The target was a stress-response A/B barrel domain-containing protein: MTIRHVVMLKLATEDPSERAEQVARIKAGIESLPAVVPEILSFEVGINALFSGENHDVVLIGDFADAEALQRYVDAPAHREIAGYIRTVVRGRSAVDFEL

The starting antibody Fv, numbered sequentially along each chain: VH: EVQLQESGPSLVKPSQTLSLTCSVTGDTVESLSLSWIRKFPGNKLEYMGYIDSERDIGYHPSLKSRISITRDTSKNQYYLQLNSVTTEDTATYYCASESRPVWGAGTTVTVSS VL: DIVLTQSPATLSVTPGDSVSLSCRASQSVEKDLHWYQQKSHESPRLLIKYATKSESGIPSRFSGSGSGTDFTLSINSVETEDFGMYFCQQTRKDPPTFGGGTKLEIK

Predicted complex (target, then binder):
């Protein structure tokens, strides 16, 4: 019933200082969403600590009551704003959505 | 190194569908997020829409009823369709991936009877 | 839609002059403002991203400043290859929008 939404992001930049800035903005933007998107039951953002350049750079893990709640989160104006930024800096995105 | 190249007709009649192709080399469409942008006579630029690496798609609200952006992973290409064109759709059309960044060279389309 | 107003529309200069191009947003775009150059028969080229950050390979004579609603692209000592169109773009709010452009031309 509850859906766990897992997203991993790989940034396009190869510059470590740009990567750190972009990861920080992504993390701050994602962490601001629970205050304005009630569909988010829980949210966690992880920053990659090992094997930089090979591993993905950011992971987010969120829980939603069902698939319709996840879709409302995706369509929320606040989410679309940070998603817009992510599109300008990301080269790769991987996702798994599974039932708890 | 990623390269993008637009192709398609240079002349389309009013009320027809404009269809353009963006061919990709140096990367795969599964790895890119691609946007279509057009430049009108008089140098006005308009962001038309995007398709991302997971096939999430967004369109400019003014075009939403007549635009389609798709991709073909086997041909490594992106496509733009714009239905029911008028002379106001005369423009140079670009495909671009902003995160790289890279732009195609552009293709000029005239809509005229 | 966020309207970006660029001024002046045309700027006539002699090579060696230093110039400033203005972009004003109808509402705050924070730092999500980018500058492009487009020369005749070429695609747009990103110069400055996020108001102040130079894209890799861009000559140091180009610099950007501003935040919120007021932004400036500065060109120190214009060179002959710099003539062309300059556009600002915001990516803070959907849809992304562009300014009307400033034409930099030889006097």
């Amino acid at each position: 019933m509850t859906i766990r939404h897992v997203v991993m992001l790989k940034l396009a930049t190869e510059d470590p200082s740009e990567r750190a800035e972009q990861v920080a903005r992504i993390k701050a933007g994602i962490e601001s969403l629970p205050a304005v998107v009630p569909e988010i039951l829980s949210f966690e953002v992880g920053i990659n600590a090992l094997f930089s350049g090979e591993n993905h750079d950011v992971v987010l893990i969120g829980d939603f009551a069902d698939a319709e709640a996840l879709q409302r989160y995706v369509d929320a104006p606040a989410h679309r704003e940070i998603a817009g930024y992510i599109r300008t800096v990301v080269r790769g995105r991987s996702a798994v959505d599974f039932e708890l | 190194e990623v390269q993008l190249q637009e192709s398609g007709p240079s002349l389309v009649k009013p009320s027809q569908t404009l269809s353009l192709t963006c061919s990709v080399t140096g990367d795969t469409v599964e790895s890119l997020s691609l946007s279509w942008i057009r430049k009108f006579p008089g140098n006005k630029l308009e962001y038309m829409g995007y398709i991302d690496s997971e096939r999430d798609i967004g369109y400019h609200p003014s075009l939403k009823s007549r635009i389609s952006i798709t991709r073909d992973t086997s041909k490594n290409q992106y496509y733009l369709q714009l239905n029911s064109v008028t002379t106001e759709d005369t423009a140079t059309y670009y495909c671009a991936s902003e995160s790289r960044p890279v732009w195609g060279a552009g293709t000029t389309v005239t809509v005229s009877s | 839609d966020i309207v970006l107003t660029q001024s002046p529309a045309t700027l006539s200069v002699t090579p060696g002059d230093s110039v400033s191009l203005s972009c004003r947003a109808s509402q705050s775009v924070e730092k999500d403002l980018h500058w492009y150059q487009q020369k005749s028969h070429e695609s747009p080229r990103l110069l400055i991203k996020y108001a102040t950050k130079s894209e890799s390979g861009i000559p140091s004579r180009f610099s950007g400043s501003g935040s919120g609603t007021d932004f400036t692209l500065s060109i120190n000592s214009v060179e002959t290859e710099d003539f062309g169109m300059y556009f600002c773009q915001q990516t803070r709010k959907d849809p992304p929008t562009f300014g009307g452009g400033t034409k930099l031309e030889i006097k």

All structures and binding outcomes here were estimated computationally, and none has been measured.

## Step 1: heavy S99Y + light D32W

Heavy S99, in CDR-H3, sat against target T88 and V89 and hydrogen-bonded to the V90 backbone. Light D32, in CDR-L1, formed a salt bridge with target R25. Versus the starting design, the pair was predicted to bind far worse.

No reliable pose emerged. Large aromatics may not have fitted these sites, though either edit could have been responsible. The start remained the current lead.

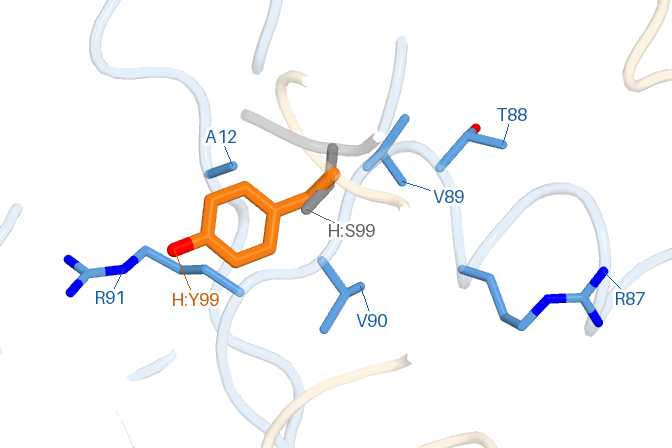
Heavy S99Y near target T88, V89 and V90, with the old side chain gray, the new one orange and target residues blue. Each close-up shows one of several predicted models, with close polar atoms joined by dashes; the text goes by what most predictions agree on, which may be fewer bonds.

## Step 2: heavy S31G + light K53F

Heavy S31, in CDR-H1, grazed target R91 and G92, while light K53, in CDR-L2, paired with target E21. The edits gave a binder predicted to be on par with the current lead, and were not kept.

The glycine stayed peripheral, and the phenylalanine lay against target E18 and E21. That packing perhaps offset the lost salt bridge.

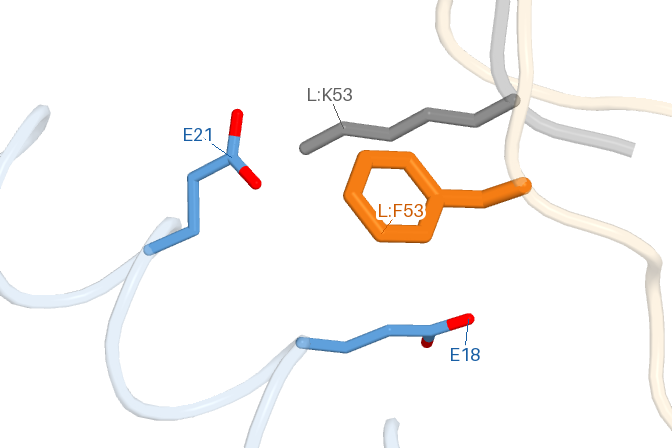
Light K53F beside target E18 and E21.

## Step 3: heavy Y50Q + heavy E54Y

In CDR-H2, heavy Y50 packed against and hydrogen-bonded to target R87, and heavy E54 rested on target R93. The edited binder was modelled to engage about as tightly as the current lead, which stayed.

Both replacements still leaned on the same arginines, which may explain why losing the hydrogen bond cost little.

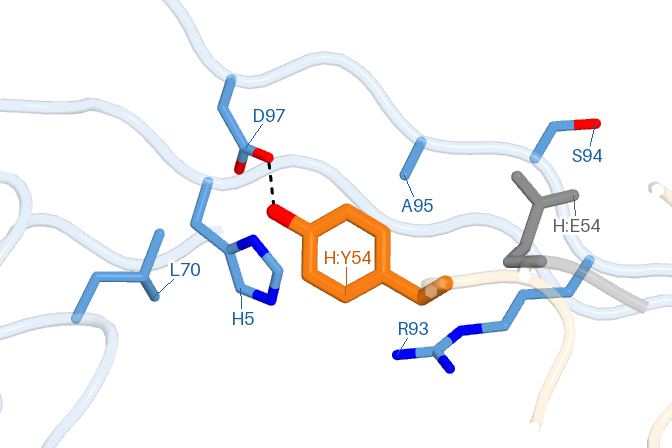
Heavy E54Y near target R93, S94 and A95.

## Step 4: heavy E98Q + heavy R100Y

In CDR-H3, heavy E98 brushed target T88 and heavy R100 lay against target R91. Predicted affinity was essentially retained, and neither edit was kept.

The glutamine settled onto target T88, while the tyrosine hardly reached R91, so a small gain and loss may have cancelled.

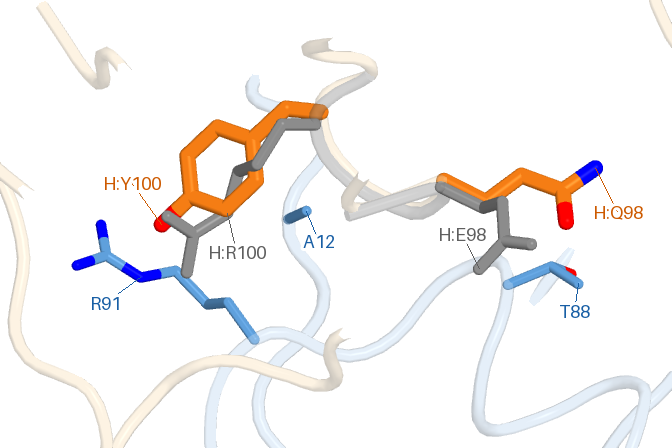
Heavy R100Y + heavy E98Q with target A12, T88 and R91.

## Step 5: heavy S33D + light D94E

Heavy S33, in CDR-H1, only skimmed target R87, and light D94, in CDR-L3, hardly reached target R80 and R87. Versus the current lead, this pair was predicted to bind better, and both edits were carried forward.

Heavy D33 packed against target R87 and formed a salt bridge with R93, while light E94, one methylene longer than aspartate, bridged to target R87. Heavy D52 also paired with target R93, and light T91 met target T88. Bringing carboxylates within reach of these arginines probably helped, though neither edit was tested alone.

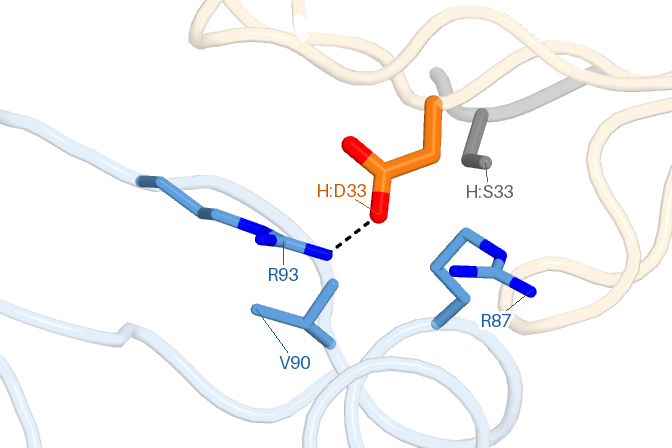
Heavy S33D with target R87, V90 and R93.

## Step 6: heavy Y50Q + heavy S99E

Heavy Y50 leaned on target R87, and heavy S99 nestled against target T88 through V90, bonding to the V90 backbone. The prediction was a far poorer binder than the current lead, so both edits were dropped.

The complex could not be placed with confidence. Since heavy Y50Q had been tolerated in step 3, the likelier problem was a long, charged glutamate in a snug site.

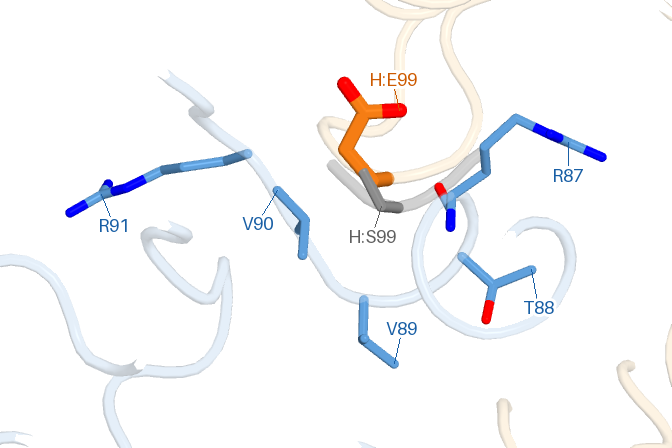
Heavy S99E near target T88, V89 and V90.

## Step 7: heavy D52L + light E94D

Heavy D52, in CDR-H2, held a salt bridge with target R93, as light E94 did with target R87. The edited binder was expected to engage less tightly than the current lead and was set aside.

Both new side chains made only glancing contact, and heavy D33 lost its bridge to target R93. Gains elsewhere, including a bridge from heavy E98 to target R87, apparently could not replace those charge pairs.

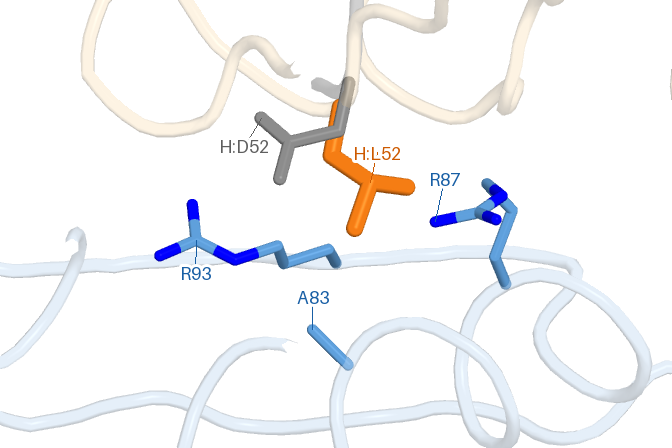
Heavy D52L with target A83, R87 and R93.

## Step 8: heavy S99A + heavy R100E

Heavy S99 bonded to the target V90 backbone. Heavy R100 bonded to the target R91 backbone, with the two positive charges close together. Computed affinity held about level, leaving the current lead in place.

The alanine still packed against target V89 and V90, and the glutamate touched A12 and bridged to R91. Better charge matching may have balanced the lost hydrogen bonds.

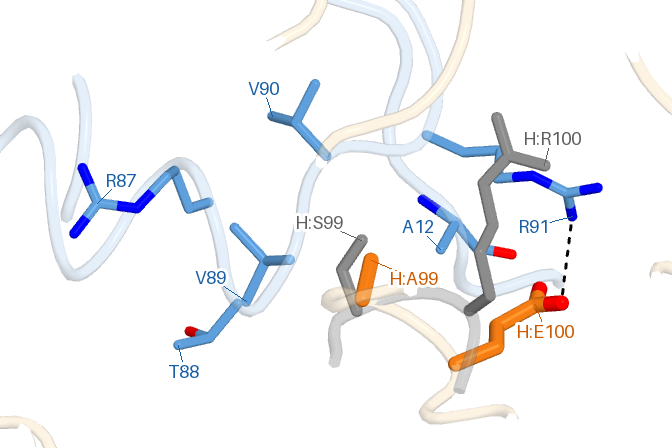
Heavy S99A + heavy R100E with target A12, V89, V90 and R91.

## Step 9: heavy S31N + light T91N

Heavy S31 skirted target R91 through R93, and light T91, in CDR-L3, rested on target T88. Versus the current lead, the pair was predicted to bind about equally well and was not adopted.

Both asparagines made only faint contact, while heavy S53 gained a hydrogen bond to target R93. Neither edited position seemed to bear much load.

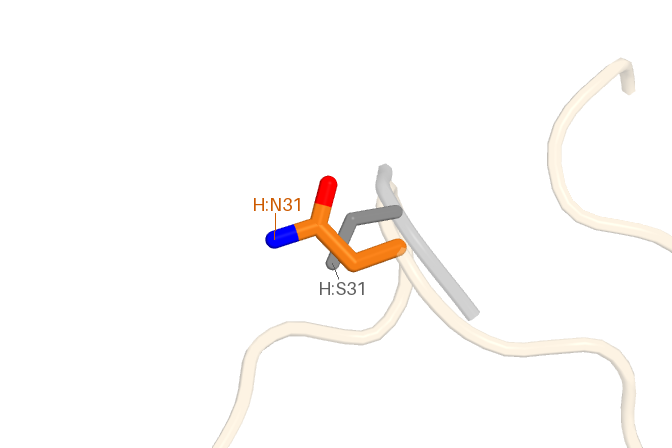
Heavy S31N, with no target residue close enough to draw.

## Step 10: heavy Y50E + light E94L

Both original residues met target R87, heavy Y50 by packing and light E94 through a salt bridge. The result was computed to be a far poorer binder than the current lead and was discarded.

Heavy E50 now bridged to target R87, and light L94 lay against target R80 and E81. However, heavy D33 and D56 lost their bridges to target R93 and R80, respectively. Relocating the acid plausibly disturbed the wider charge network, and leucine offered its charged neighbours no polar partner.

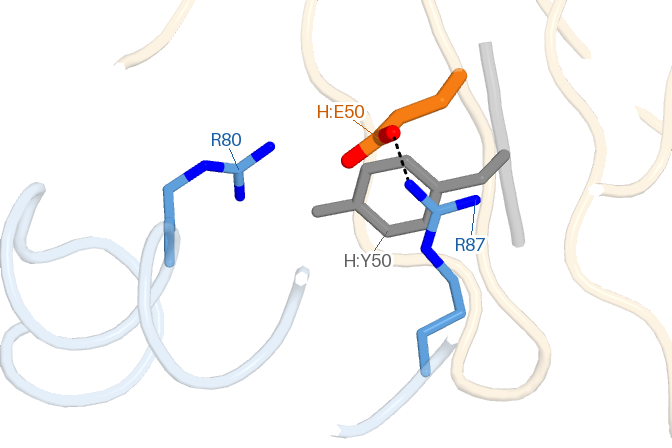
Heavy Y50E with target R80 and R87.

## Step 11: heavy E98P + light T91N

Heavy E98 grazed target T88, and light T91 packed against it. The edited binder was modelled to hold on about as tightly as the current lead, which was retained.

Proline took up packing on target T88 as the asparagine eased away, seemingly an even trade. At target R93, a hydrogen bond from heavy S53 appeared and the heavy D52 bridge disappeared.

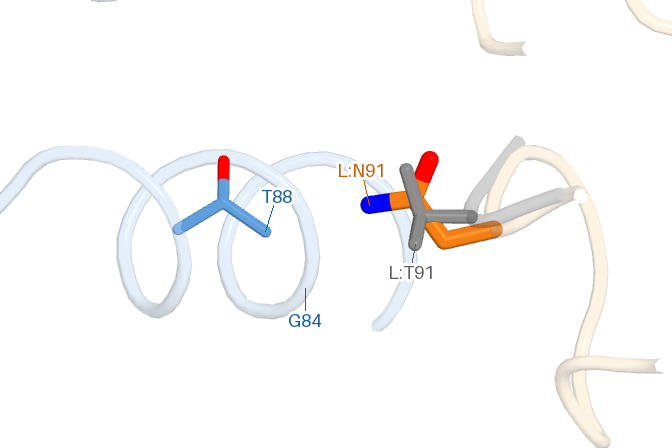
Light T91N near target G84 and T88.

## Step 12: heavy S53Q + light R92H

Heavy S53, in CDR-H2, brushed target R93, and light R92, in CDR-L3, sat near the similarly charged target R25. Predicted affinity fell relative to the current lead, so neither edit was kept.

The glutamine bonded to the target V90 backbone, and the histidine made no lasting contact. Target R93 gained a bridge to heavy E54 but lost those to heavy D33 and D52, which probably outweighed any relief from repulsion.

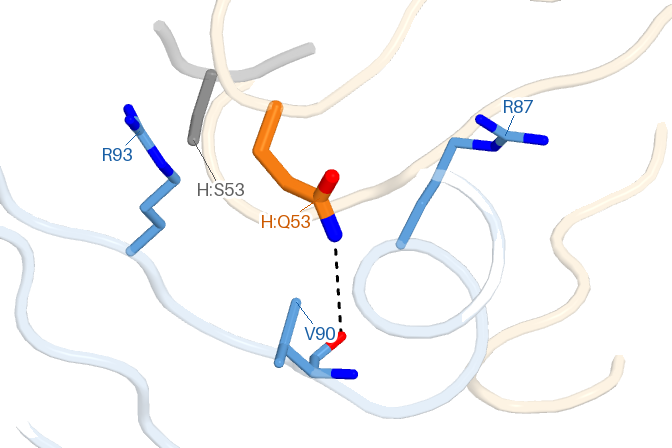
Heavy S53Q with target R87, V90 and R93.

## Step 13: heavy S31N + heavy D52I

Heavy S31 lay at the fringe of target R91 through R93, while heavy D52 packed against and bridged to target R93. Versus the current lead, the pair was predicted to bind better, and both edits were carried forward.

Heavy N31 remained marginal, whereas heavy I52 packed against target R87 and R93. Heavy Y47 gained a hydrogen bond to target R87, and the backbones of heavy R55 and I57 bonded to target Q71 and R80, respectively. A compact, beta-branched hydrophobe may suit the arginines' aliphatic stems, although that edit was never isolated.

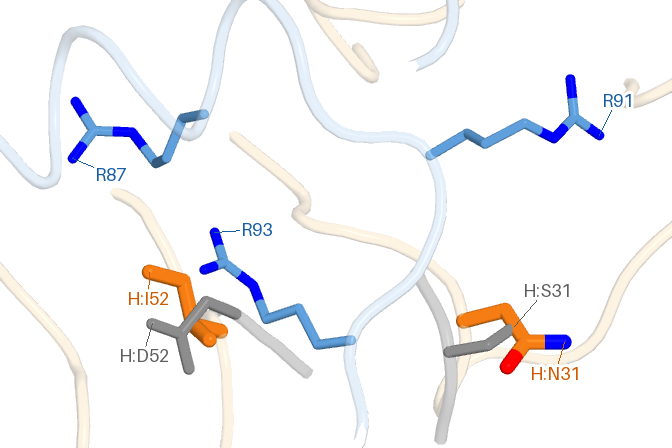
Heavy D52I + heavy S31N with target R87, R91 and R93.

## Step 14: heavy L32E + heavy S99A

Heavy L32, in CDR-H1, had no persistent target contact. Heavy S99 sat against target T88 through V90 with its hydrogen bond to the backbone. These edits gave a binder predicted to be better than the current lead, which it replaced.

The alanine kept the packing without the hydrogen bond, the glutamate found no stable partner, and heavy R100 loosened from target R91. These contacts did not explain the gain.

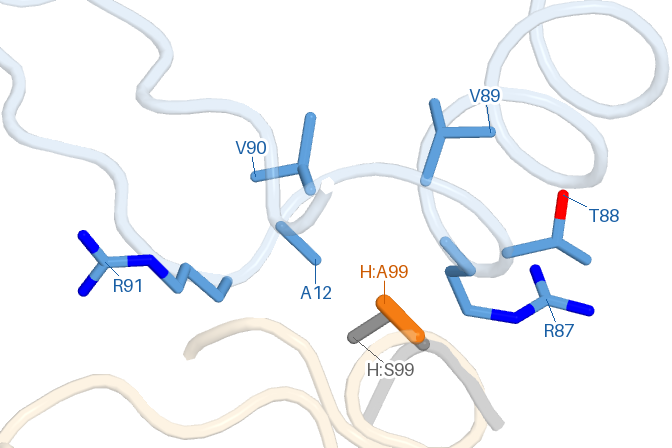
Heavy S99A near target T88, V89 and V90.

## Step 15: heavy G58Y + light D32R

Heavy G58, in CDR-H2, skimmed target R80, and light D32 paired with target R25. The edited binder was expected to engage far less tightly than the current lead and was dropped.

The tyrosine added little contact, while light R32 placed a positive charge beside target R25, and light E94 lost its bridge to target R87. Turning attraction into repulsion was a likely cause, though the tyrosine's bulk could have contributed.

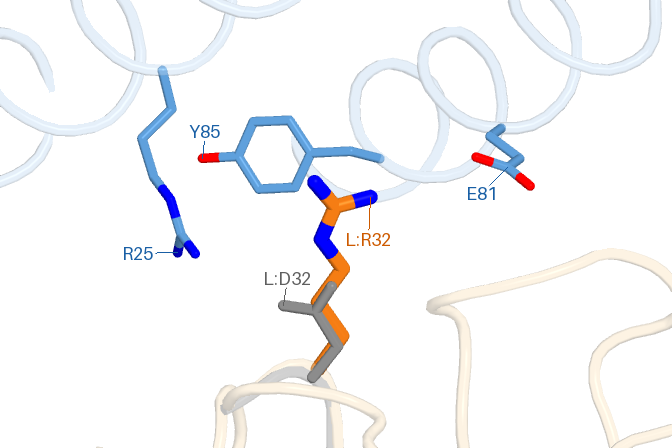
Light D32R with target R25, E81 and Y85.

## Step 16: heavy I52W + heavy R100D

Heavy I52 rested on target R87 and R93, and heavy R100 hardly reached target R91. Computed affinity declined versus the current lead, which stayed.

The tryptophan additionally reached target I86, and the aspartate bridged to R91. However, heavy D33 lost its bridge to target R93, and heavy A99 and light T91 came off target T88. The large ring may have pushed neighbouring contacts apart.

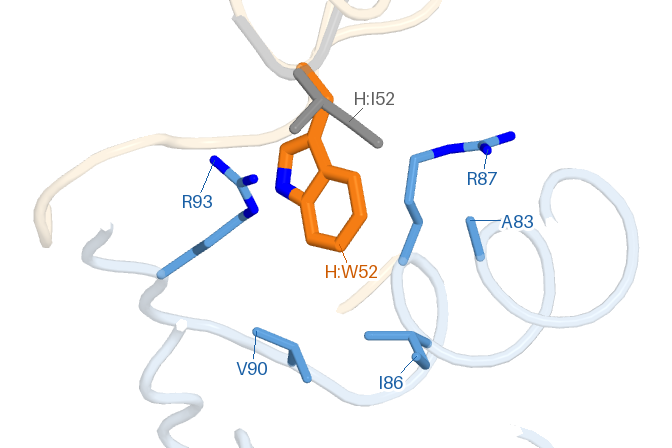
Heavy I52W with target I86, R87 and R93.

## Step 17: light K49R + light E94S

Light K49, a framework residue, paired with target E18. Light E94 lay against target R80 and bridged to R87. Versus the current lead, the pair was predicted to bind worse and was not kept.

The arginine bonded to the target T88 backbone instead, and the serine made no consistent contact. Giving up both salt bridges probably explained the decline.

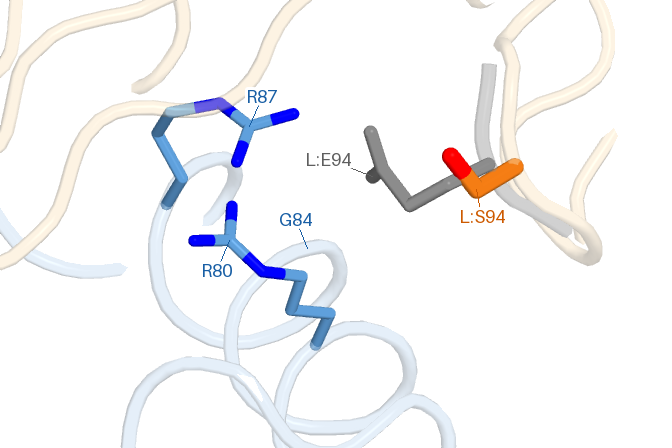
Light E94S near target R80, G84 and R87.

## Step 18: light Y50W + light E94Q

Light Y50, in CDR-L2, packed against target Y85 and hydrogen-bonded to T88, while light E94 bridged to target R87. The resulting binder was predicted to be on par with the current lead and did not replace it.

The tryptophan covered target Y85 and T88. The glutamine contacted target E81 and hydrogen-bonded to R87, suggesting that reach and polarity could stand in for charge here.

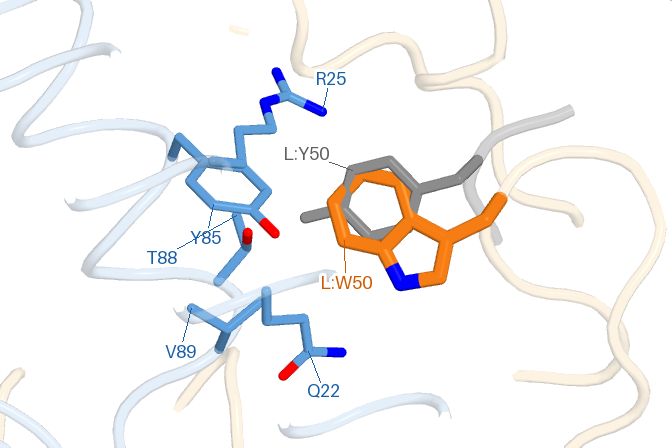
Light Y50W with target R25, Y85 and T88.

## The final design

The overall best came from step 14 and was predicted to bind far better than the start, with a confidently modelled interface. It carried heavy S31N + L32E + S33D + D52I + S99A and light D94E.

Its sequence: VH: EVQLQESGPSLVKPSQTLSLTCSVTGDTVENEDLSWIRKFPGNKLEYMGYIISERDIGYHPSLKSRISITRDTSKNQYYLQLNSVTTEDTATYYCASEARPVWGAGTTVTVSS VL: DIVLTQSPATLSVTPGDSVSLSCRASQSVEKDLHWYQQKSHESPRLLIKYATKSESGIPSRFSGSGSGTDFTLSINSVETEDFGMYFCQQTRKEPPTFGGGTKLEIK

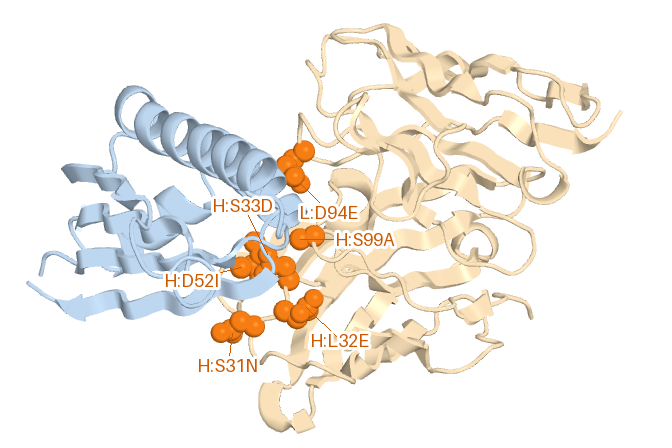
The whole final complex, with the target pale blue, the binder pale orange and side chains that differ from the start as orange spheres.

## What this target wants

The predictions favored surrounding target R80, R87 and R93 with acids and compact packing. That meant aspartate at heavy 33, isoleucine at heavy 52 and a long polar side chain, glutamate or glutamine, at light 94, supported by heavy Y47, Y50, D56 and E98. They also favored a small residue at heavy 99 against target T88 through V90, and accepted either tyrosine or tryptophan at light 50 against target Y85. Light D32, K49, K53 and K93 supplied opposite charges to target R25, E18, E21 and E81, respectively, though light K53 appeared replaceable.

Because edits came in pairs, individual blame remained an inference. Still, the predictions disfavored designs with tyrosine or glutamate at heavy 99, tryptophan or arginine at light 32, leucine or tryptophan at heavy 52, or a short or hydrophobic side chain at light 94. They also consistently went against designs that gained new contacts while losing the bridge from heavy D33 to target R93.